The target is a C-type lectin domain-containing protein from Flavobacteriaceae.

Target sequence: MRQQLLLIVLLISSLTFSQNFKLTQPNILKLKKQNSTEVESEIIYHYLTNNYKTTSKKYDIKYYEWDKSKICAYSQKFKNGIQYAVSKCKESGGIMINLEIPKIKRVELMKWIENIYEVDKAEEEQYIWKENNSKFEPKEQIPGCYYKIIEKEKKTQIELYCGC

Starting minibinder sequence: MSEEERRRVAREAFEKLREFKKRYDGKSEESKREAREFFREFREDVELFMGDPEAREKILKHIDFLIKNPTKRHVKDFFPVMFNMKDRYTKR

All structures and effects described here come from computation, not from experiment.

## Candidate 1

The binder changes are Arg73Leu and Val81Glu, both in helix 4. Arg73 lies against target Tyr117, Asp120 and Ala122 and forms a salt bridge with Glu125, while Val81 rests on target Gly93 and Gly163. Taken together, the changes appear to disfavor predicted binding strongly. No reliable bound arrangement emerges, but losing a salt bridge and pressing a charge against glycines could both be costly. The starting design remains the running best.

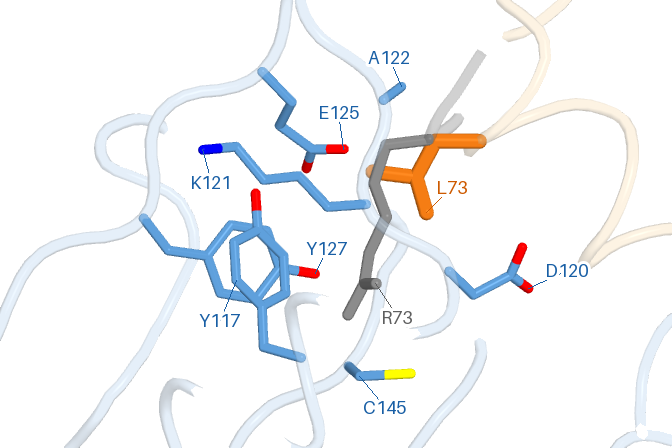
Arg73Leu, with the old side chain in gray, the new in orange, and target residues including Tyr117, Asp120 and Glu125 in blue. In every panel, a dashed line is a polar contact in that particular model; the text counts only contacts that most of the models share.

## Candidate 2

Ala55Gly removes a helix 3 methyl group that touches target Glu91 and Ser92, and Val81Ser alters the contact with the target glycines. When both are introduced, the modelled complex is weaker, and its geometry is uncertain. Each change removes nonpolar surface, and glycine may also loosen the helix.

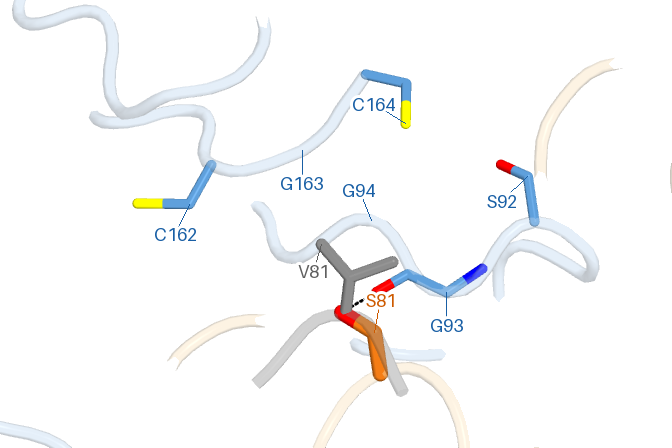
Val81Ser beside target Gly93, Gly94 and Gly163.

## Candidate 3

Phe65Tyr adds a hydroxyl to a helix 3 ring lying on target Ile142 and Pro143. Lys76Gln neutralizes the helix 4 partner of target Asp120. The prediction is reduced binding, with no dependable placement of the binder. The lost charge may be responsible, though the two effects cannot be separated.

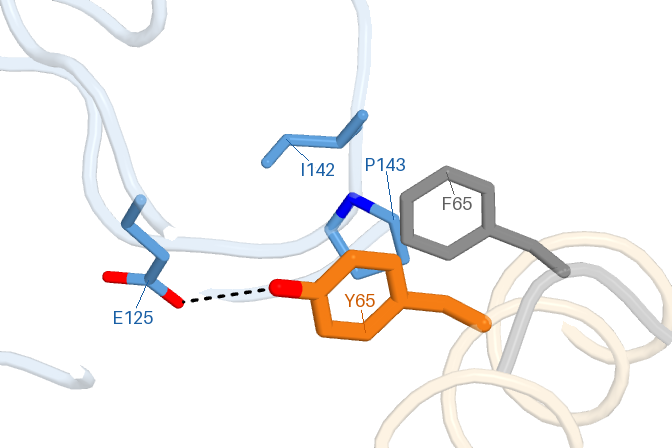
Phe65Tyr with target Glu125, Ile142 and Pro143.

## Candidate 4

Lys21Arg changes a helix 1 residue that grazes target Asn35 and Val39, and Lys76Arg changes the partner of target Asp120. On evaluation, the pair neither helps nor hurts computed binding. Arg21 settles against target Val39, and Arg76 keeps the salt bridge. Conserving both charges probably explains the tolerance. Neither change is carried forward.

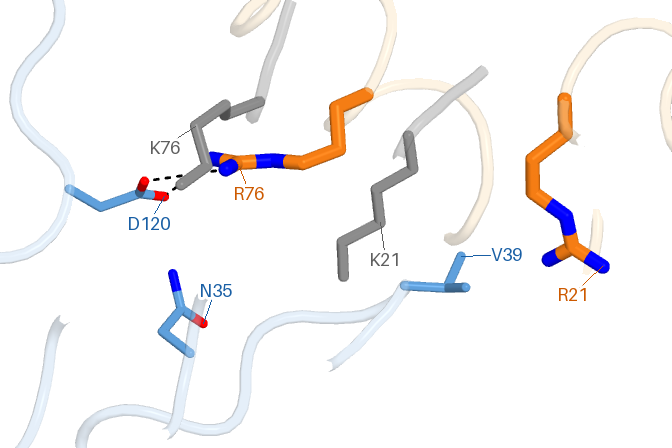
Lys76Arg and Lys21Arg with target Asn35, Val39 and Asp120.

## Candidate 5

Asp77Ser and Arg88Lys both fall in helix 4. Asp77 touches target Gly144, while Arg88 leans on target Trp66 and pairs with Glu91. If these changes are made, binding is expected to be comparable. Ser77 finds no lasting partner, but Lys88 reproduces the arginine's contacts, suggesting that either cation can serve. The running best is unchanged.

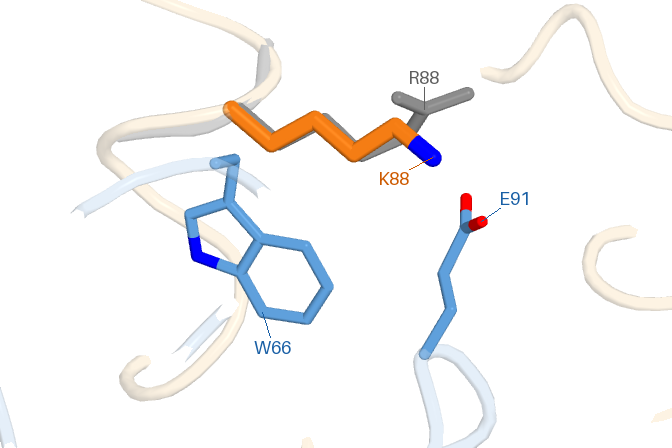
Arg88Lys near target Trp66 and Glu91, with the old binder laid onto the new pose.

## Candidate 6

Lys58His alters a helix 3 contact with target Ser92, and Arg73Gln removes the charge paired with target Glu125. Together they appear to disfavor binding in the model, which leaves the new contacts unresolved. As with leucine, a neutral residue at binder position 73 may suit its acidic surroundings poorly.

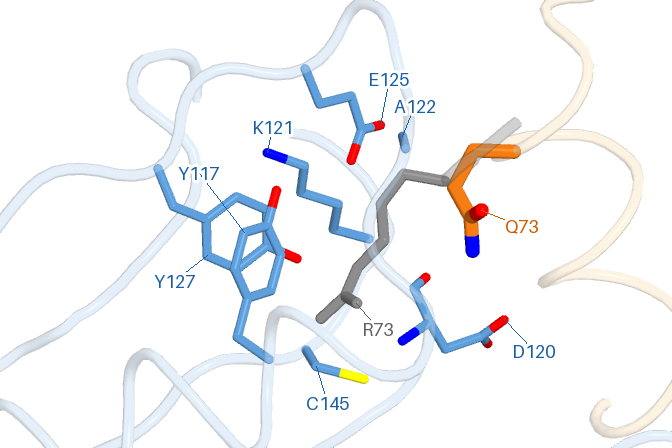
Arg73Gln among target Tyr117, Asp120, Ala122 and Glu125.

## Candidate 7

This candidate combines Lys21Gly, Lys58Arg and His62Met. Lys21 is at the fringe of the interface, Lys58 meets target Ser92, and His62 in helix 3 sits against target Pro143 and Cys164. With all three introduced, the predicted complex is much weaker and has no well-defined arrangement. Loss of the histidine ring or a glycine within helix 1 could contribute.

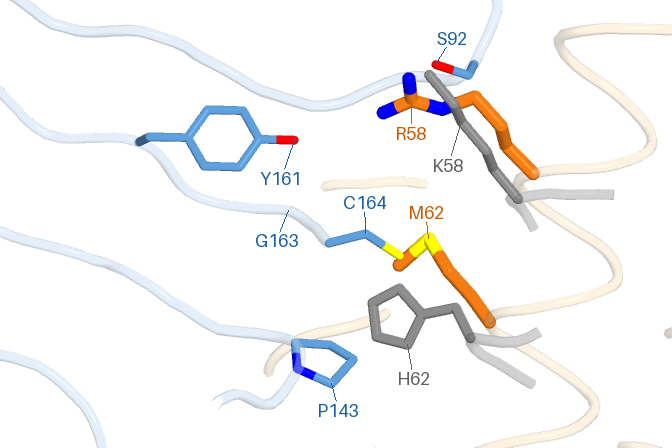
His62Met and Lys58Arg with target Ser92, Pro143 and Cys164.

## Candidate 8

Arg18His changes a helix 1 residue that only brushes target Val39. His62Asp and Val81Ala shorten the side chains facing target Pro143 and Gly163, respectively. The prediction is sharply reduced binding. The new contacts cannot be trusted, but poorer packing and added negative charge near an acidic target are plausible causes.

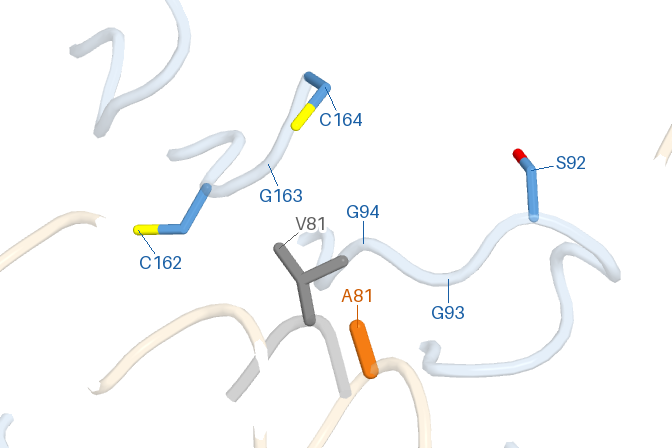
Val81Ala with target Gly93, Cys162 and Gly163.

## Candidate 9

His62Tyr enlarges the ring against target Pro143 and Cys164. It comes with Tyr89Ile, at a marginal contact with target Glu91, and Lys91Arg, in the binder's tail near the like charge of target Lys70. Evaluated as a set, they hurt predicted binding. Tyrosine may fit the histidine's site poorly, but without a settled complex the cause stays open.

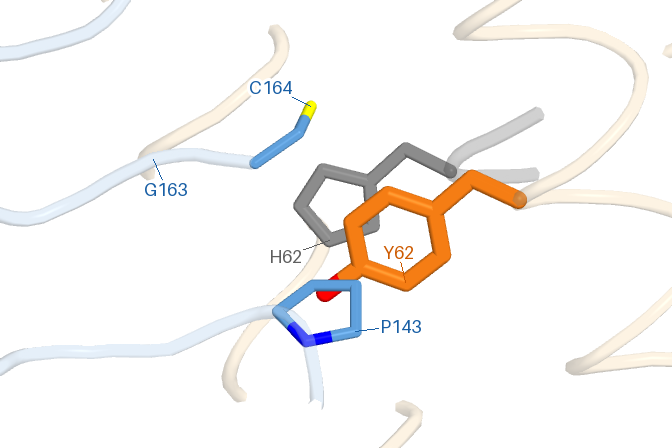
His62Tyr beside target Pro143, Gly163 and Cys164.

## Candidate 10

Val81Asn places an amide against the target glycines. One helical turn along, Asn84Phe replaces a residue that touches target Lys88 and hydrogen-bonds to the backbone of target Gly94. If both are made, binding is expected to be far poorer. The binder's position becomes uncertain. Phenylalanine cannot supply that hydrogen bond and may be too bulky so near the target backbone.

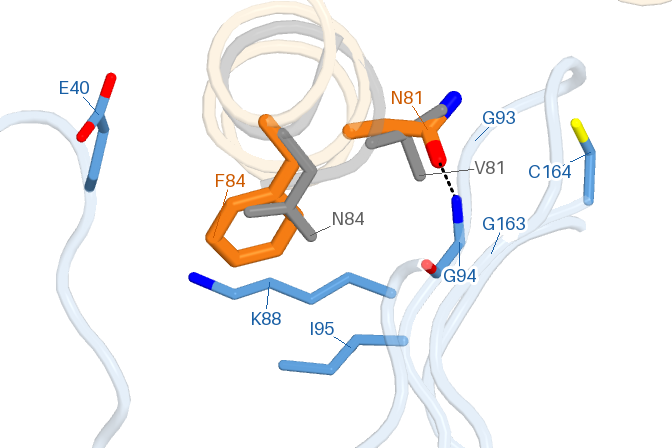
Asn84Phe and Val81Asn with target Lys88, Gly93, Gly94 and Gly163.

## Candidate 11

Val81Lys brings a charge to the glycine contact, while Arg88Tyr removes the charge paired with target Glu91. As a pair, they appear to disfavor computed binding strongly, and no clear binding mode remains. Burying a lysine and giving up a salt bridge are both likely penalties.

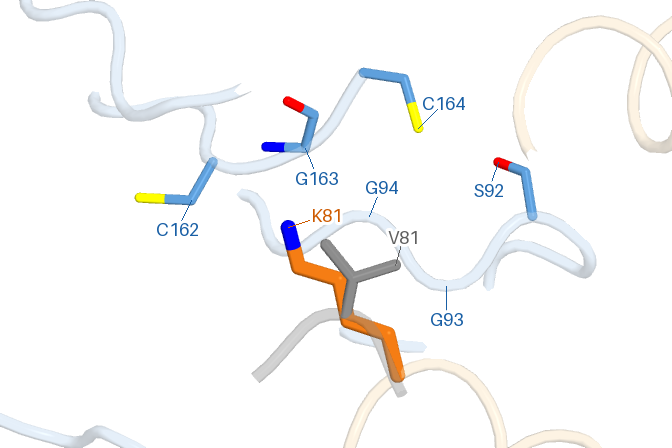
Val81Lys facing target Gly93, Gly94 and Gly163.

## Candidate 12

Lys58Met and Arg88Ile put hydrophobic side chains in place of two cations, one beside target Ser92 and the other against target Trp66 and Glu91. When they are introduced, the modelled complex is weaker. Its contacts are undetermined, but the earlier tolerance of lysine at binder position 88 suggests that charge matters there.

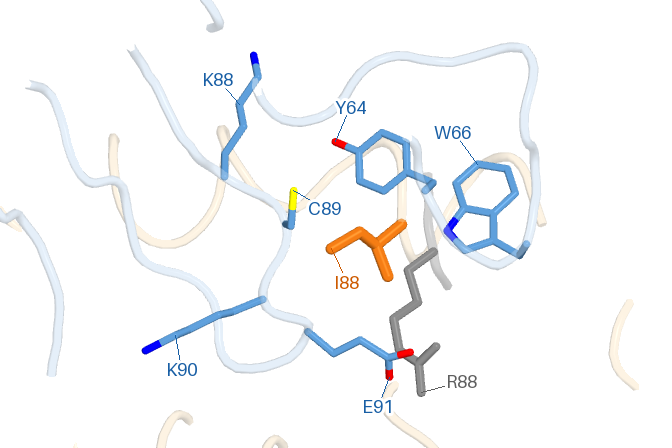
Arg88Ile with target Tyr64, Trp66 and Glu91.

## Candidate 13

Ala55Gln enlarges the small residue next to target Glu91 and Ser92, and Arg88Asp reverses the charge facing that same glutamate. The prediction is greatly reduced binding, without a credible docked structure. A salt bridge has probably become a repulsion, and glutamine may add crowding. The starting design is still the running best.

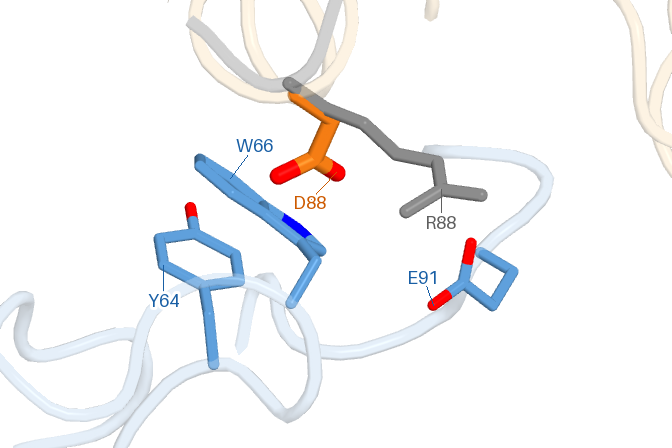
Arg88Asp near target Tyr64, Trp66 and Glu91, with the variant laid onto the earlier design's pose.

## Candidate 14

Pro80Glu replaces a helix 4 proline that has no persistent target contact, and Asp87Gln neutralizes the partner of target Lys70. On evaluation, the pair helps predicted binding greatly and becomes the running best.

The binder shifts on the target. Glu80 lies against target Val39, Ser41 and Cys162, hydrogen-bonding to the backbone of Glu40 and Ser41 and to the Ser41 side chain. Gln87 meets target Trp66, and binder Lys21 now pairs with target Glu40. Target Glu40 and Ser41 begin a helix, where free backbone NH groups typically welcome a carboxylate. That fit, perhaps with a more regular helix 4 once proline is gone, is a likely explanation, although neither change is tested alone.

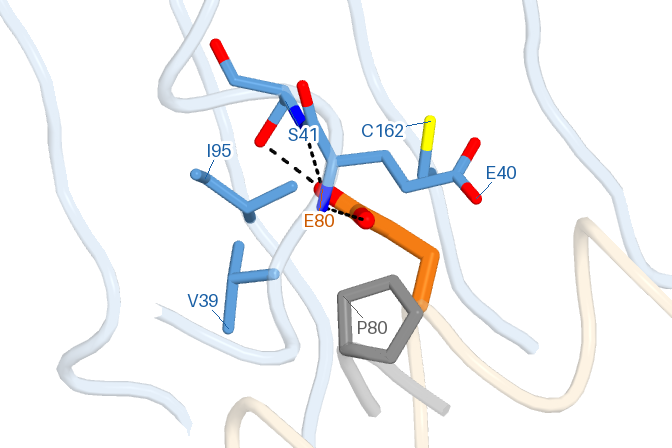
Pro80Glu with target Val39, Glu40, Ser41 and Cys162.

## Candidate 15

Ile59Tyr enlarges a helix 3 residue that scarcely reaches target Cys164. Asn84Thr changes one that now rests on target Val39, Gly94 and Ile95. If both are made, binding is expected to be better, and both are carried forward. Tyr59 contacts target Cys164 and hydrogen-bonds to the backbone of target Ser92. Thr84 keeps the asparagine's packing and adds a hydrogen bond to the backbone of target Gly94. Together they probably hold this target loop more firmly.

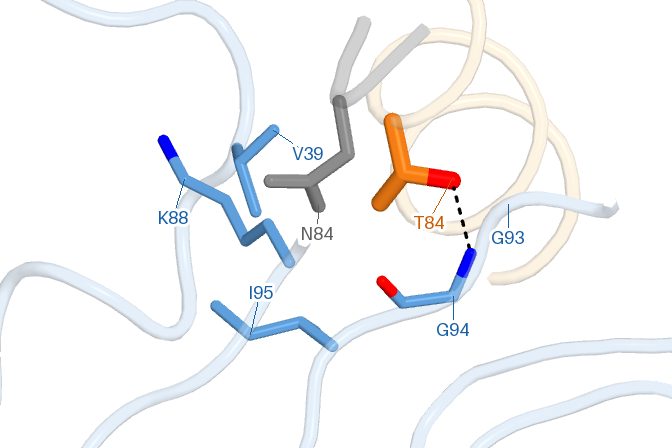
Asn84Thr against target Val39, Gly94 and Ile95.

## Candidate 16

Lys76Arg is tried in the shifted complex, where Lys76 pairs with target Glu118 and lies near target Lys32. Thr84Asn reverses the recent change beside target Gly94. Taken together, they appear to disfavor predicted binding strongly, so the running best stands.

Arg76 pairs with both target Glu40 and Glu118, but Asn84 lacks the backbone hydrogen bond, and binder Val81 loses touch with target Cys162. This suggests that threonine fits better, though the contacts do not fully explain so large a loss, and arginine may share the blame.

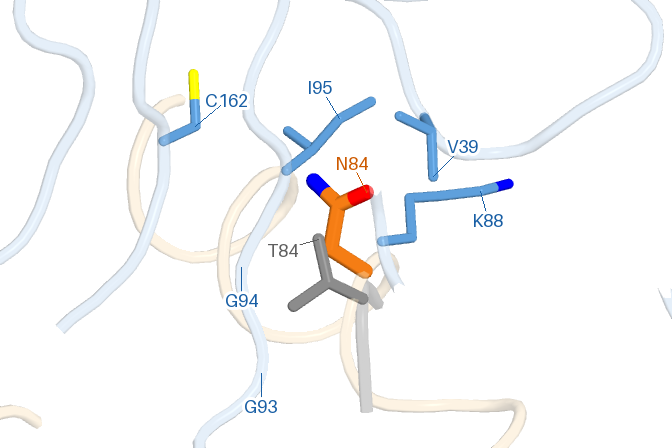
Thr84Asn with target Val39, Gly94, Ile95 and Cys162.

## Candidate 17

The changes are Phe65Tyr, His74Arg and Gln87Asp. In the running best, Phe65 touches target Ile142, and His74 in helix 4 hydrogen-bonds to target Gln126. Gln87 touches target Tyr64 and hydrogen-bonds to Trp66 and Asp67. When all three are introduced, the modelled complex is tighter, making this the running best.

Tyr65 covers target Ile142 and Pro143, Arg74 forms salt bridges with target Glu125 and Glu140, and the restored Asp87 pairs again with target Lys70. Better charge matching is a plausible reason, with no single change isolated. The result also suggests that Tyr65 is acceptable despite candidate 3, and that Gln87 is not essential to the gain in candidate 14.

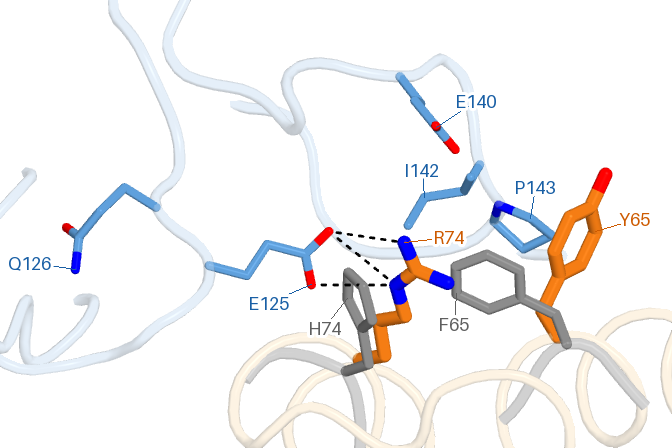
His74Arg and Phe65Tyr with target Glu125, Glu140, Ile142 and Pro143.

## Candidate 18

Arg88Ala truncates a side chain that lies on target Trp66 and holds Glu91 through a salt bridge and a backbone hydrogen bond. Arg92Lys changes the binder's terminal residue, which skims target Asp67. The prediction is reduced binding, and neither change is kept. Ala88 still touches target Trp66 and Glu91 but makes neither polar interaction, and Lys92 has no stable contact. The loss probably reflects the missing cation at binder position 88.

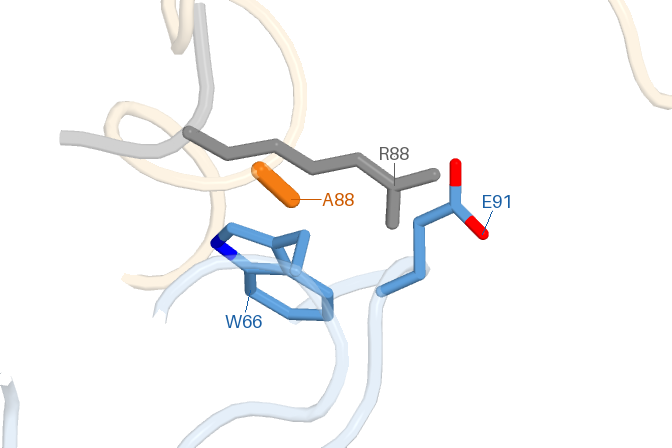
Arg88Ala beside target Trp66 and Glu91.

## The resulting design

Candidate 17 is the overall best, with predicted binding far better than that of the starting design. It carries Ile59Tyr, Phe65Tyr, His74Arg, Pro80Glu and Asn84Thr.

Final sequence: MSEEERRRVAREAFEKLREFKKRYDGKSEESKREAREFFREFREDVELFMGDPEAREKYLKHIDYLIKNPTKRRVKDFFEVMFTMKDRYTKR

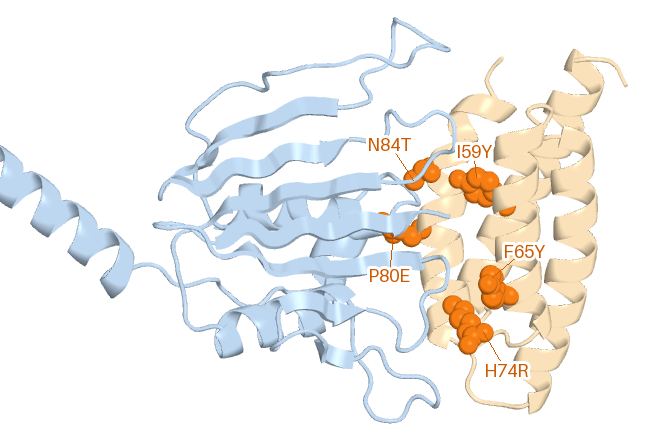
The whole final complex, with the target in pale blue, the binder in pale orange, and side chains that differ from the start as orange spheres.

The predictions favor an interface built on binder helix 4, with side chains that hydrogen-bond to the target backbone: Glu80 to target Glu40 and Ser41, Thr84 to target Gly94, and Asp77 to target Cys145. Between them, a compact nonpolar Val81 suits the surface at target Cys162 and Gly163. Helix 3 adds the rings of Tyr59, His62 and Tyr65 across target Ser92, Cys164, Pro143 and Ile142.

Around this center, they favor cations facing the target's acids: binder Arg73 at Glu123, Arg74 at Glu125 and Glu140, Lys76 at Glu40 and Glu118, and arginine or lysine at position 88 beside Glu91. Binder Asp87 complements target Lys70.

The predictions argue against proline at binder position 80, smaller, polar or charged residues at 81, a bulky ring at 84, replacement of His62, and loss of positive charge at 73, 76 or 88. Because every candidate combines changes, these preferences are inferences, best supported at the repeatedly varied positions 81 and 88.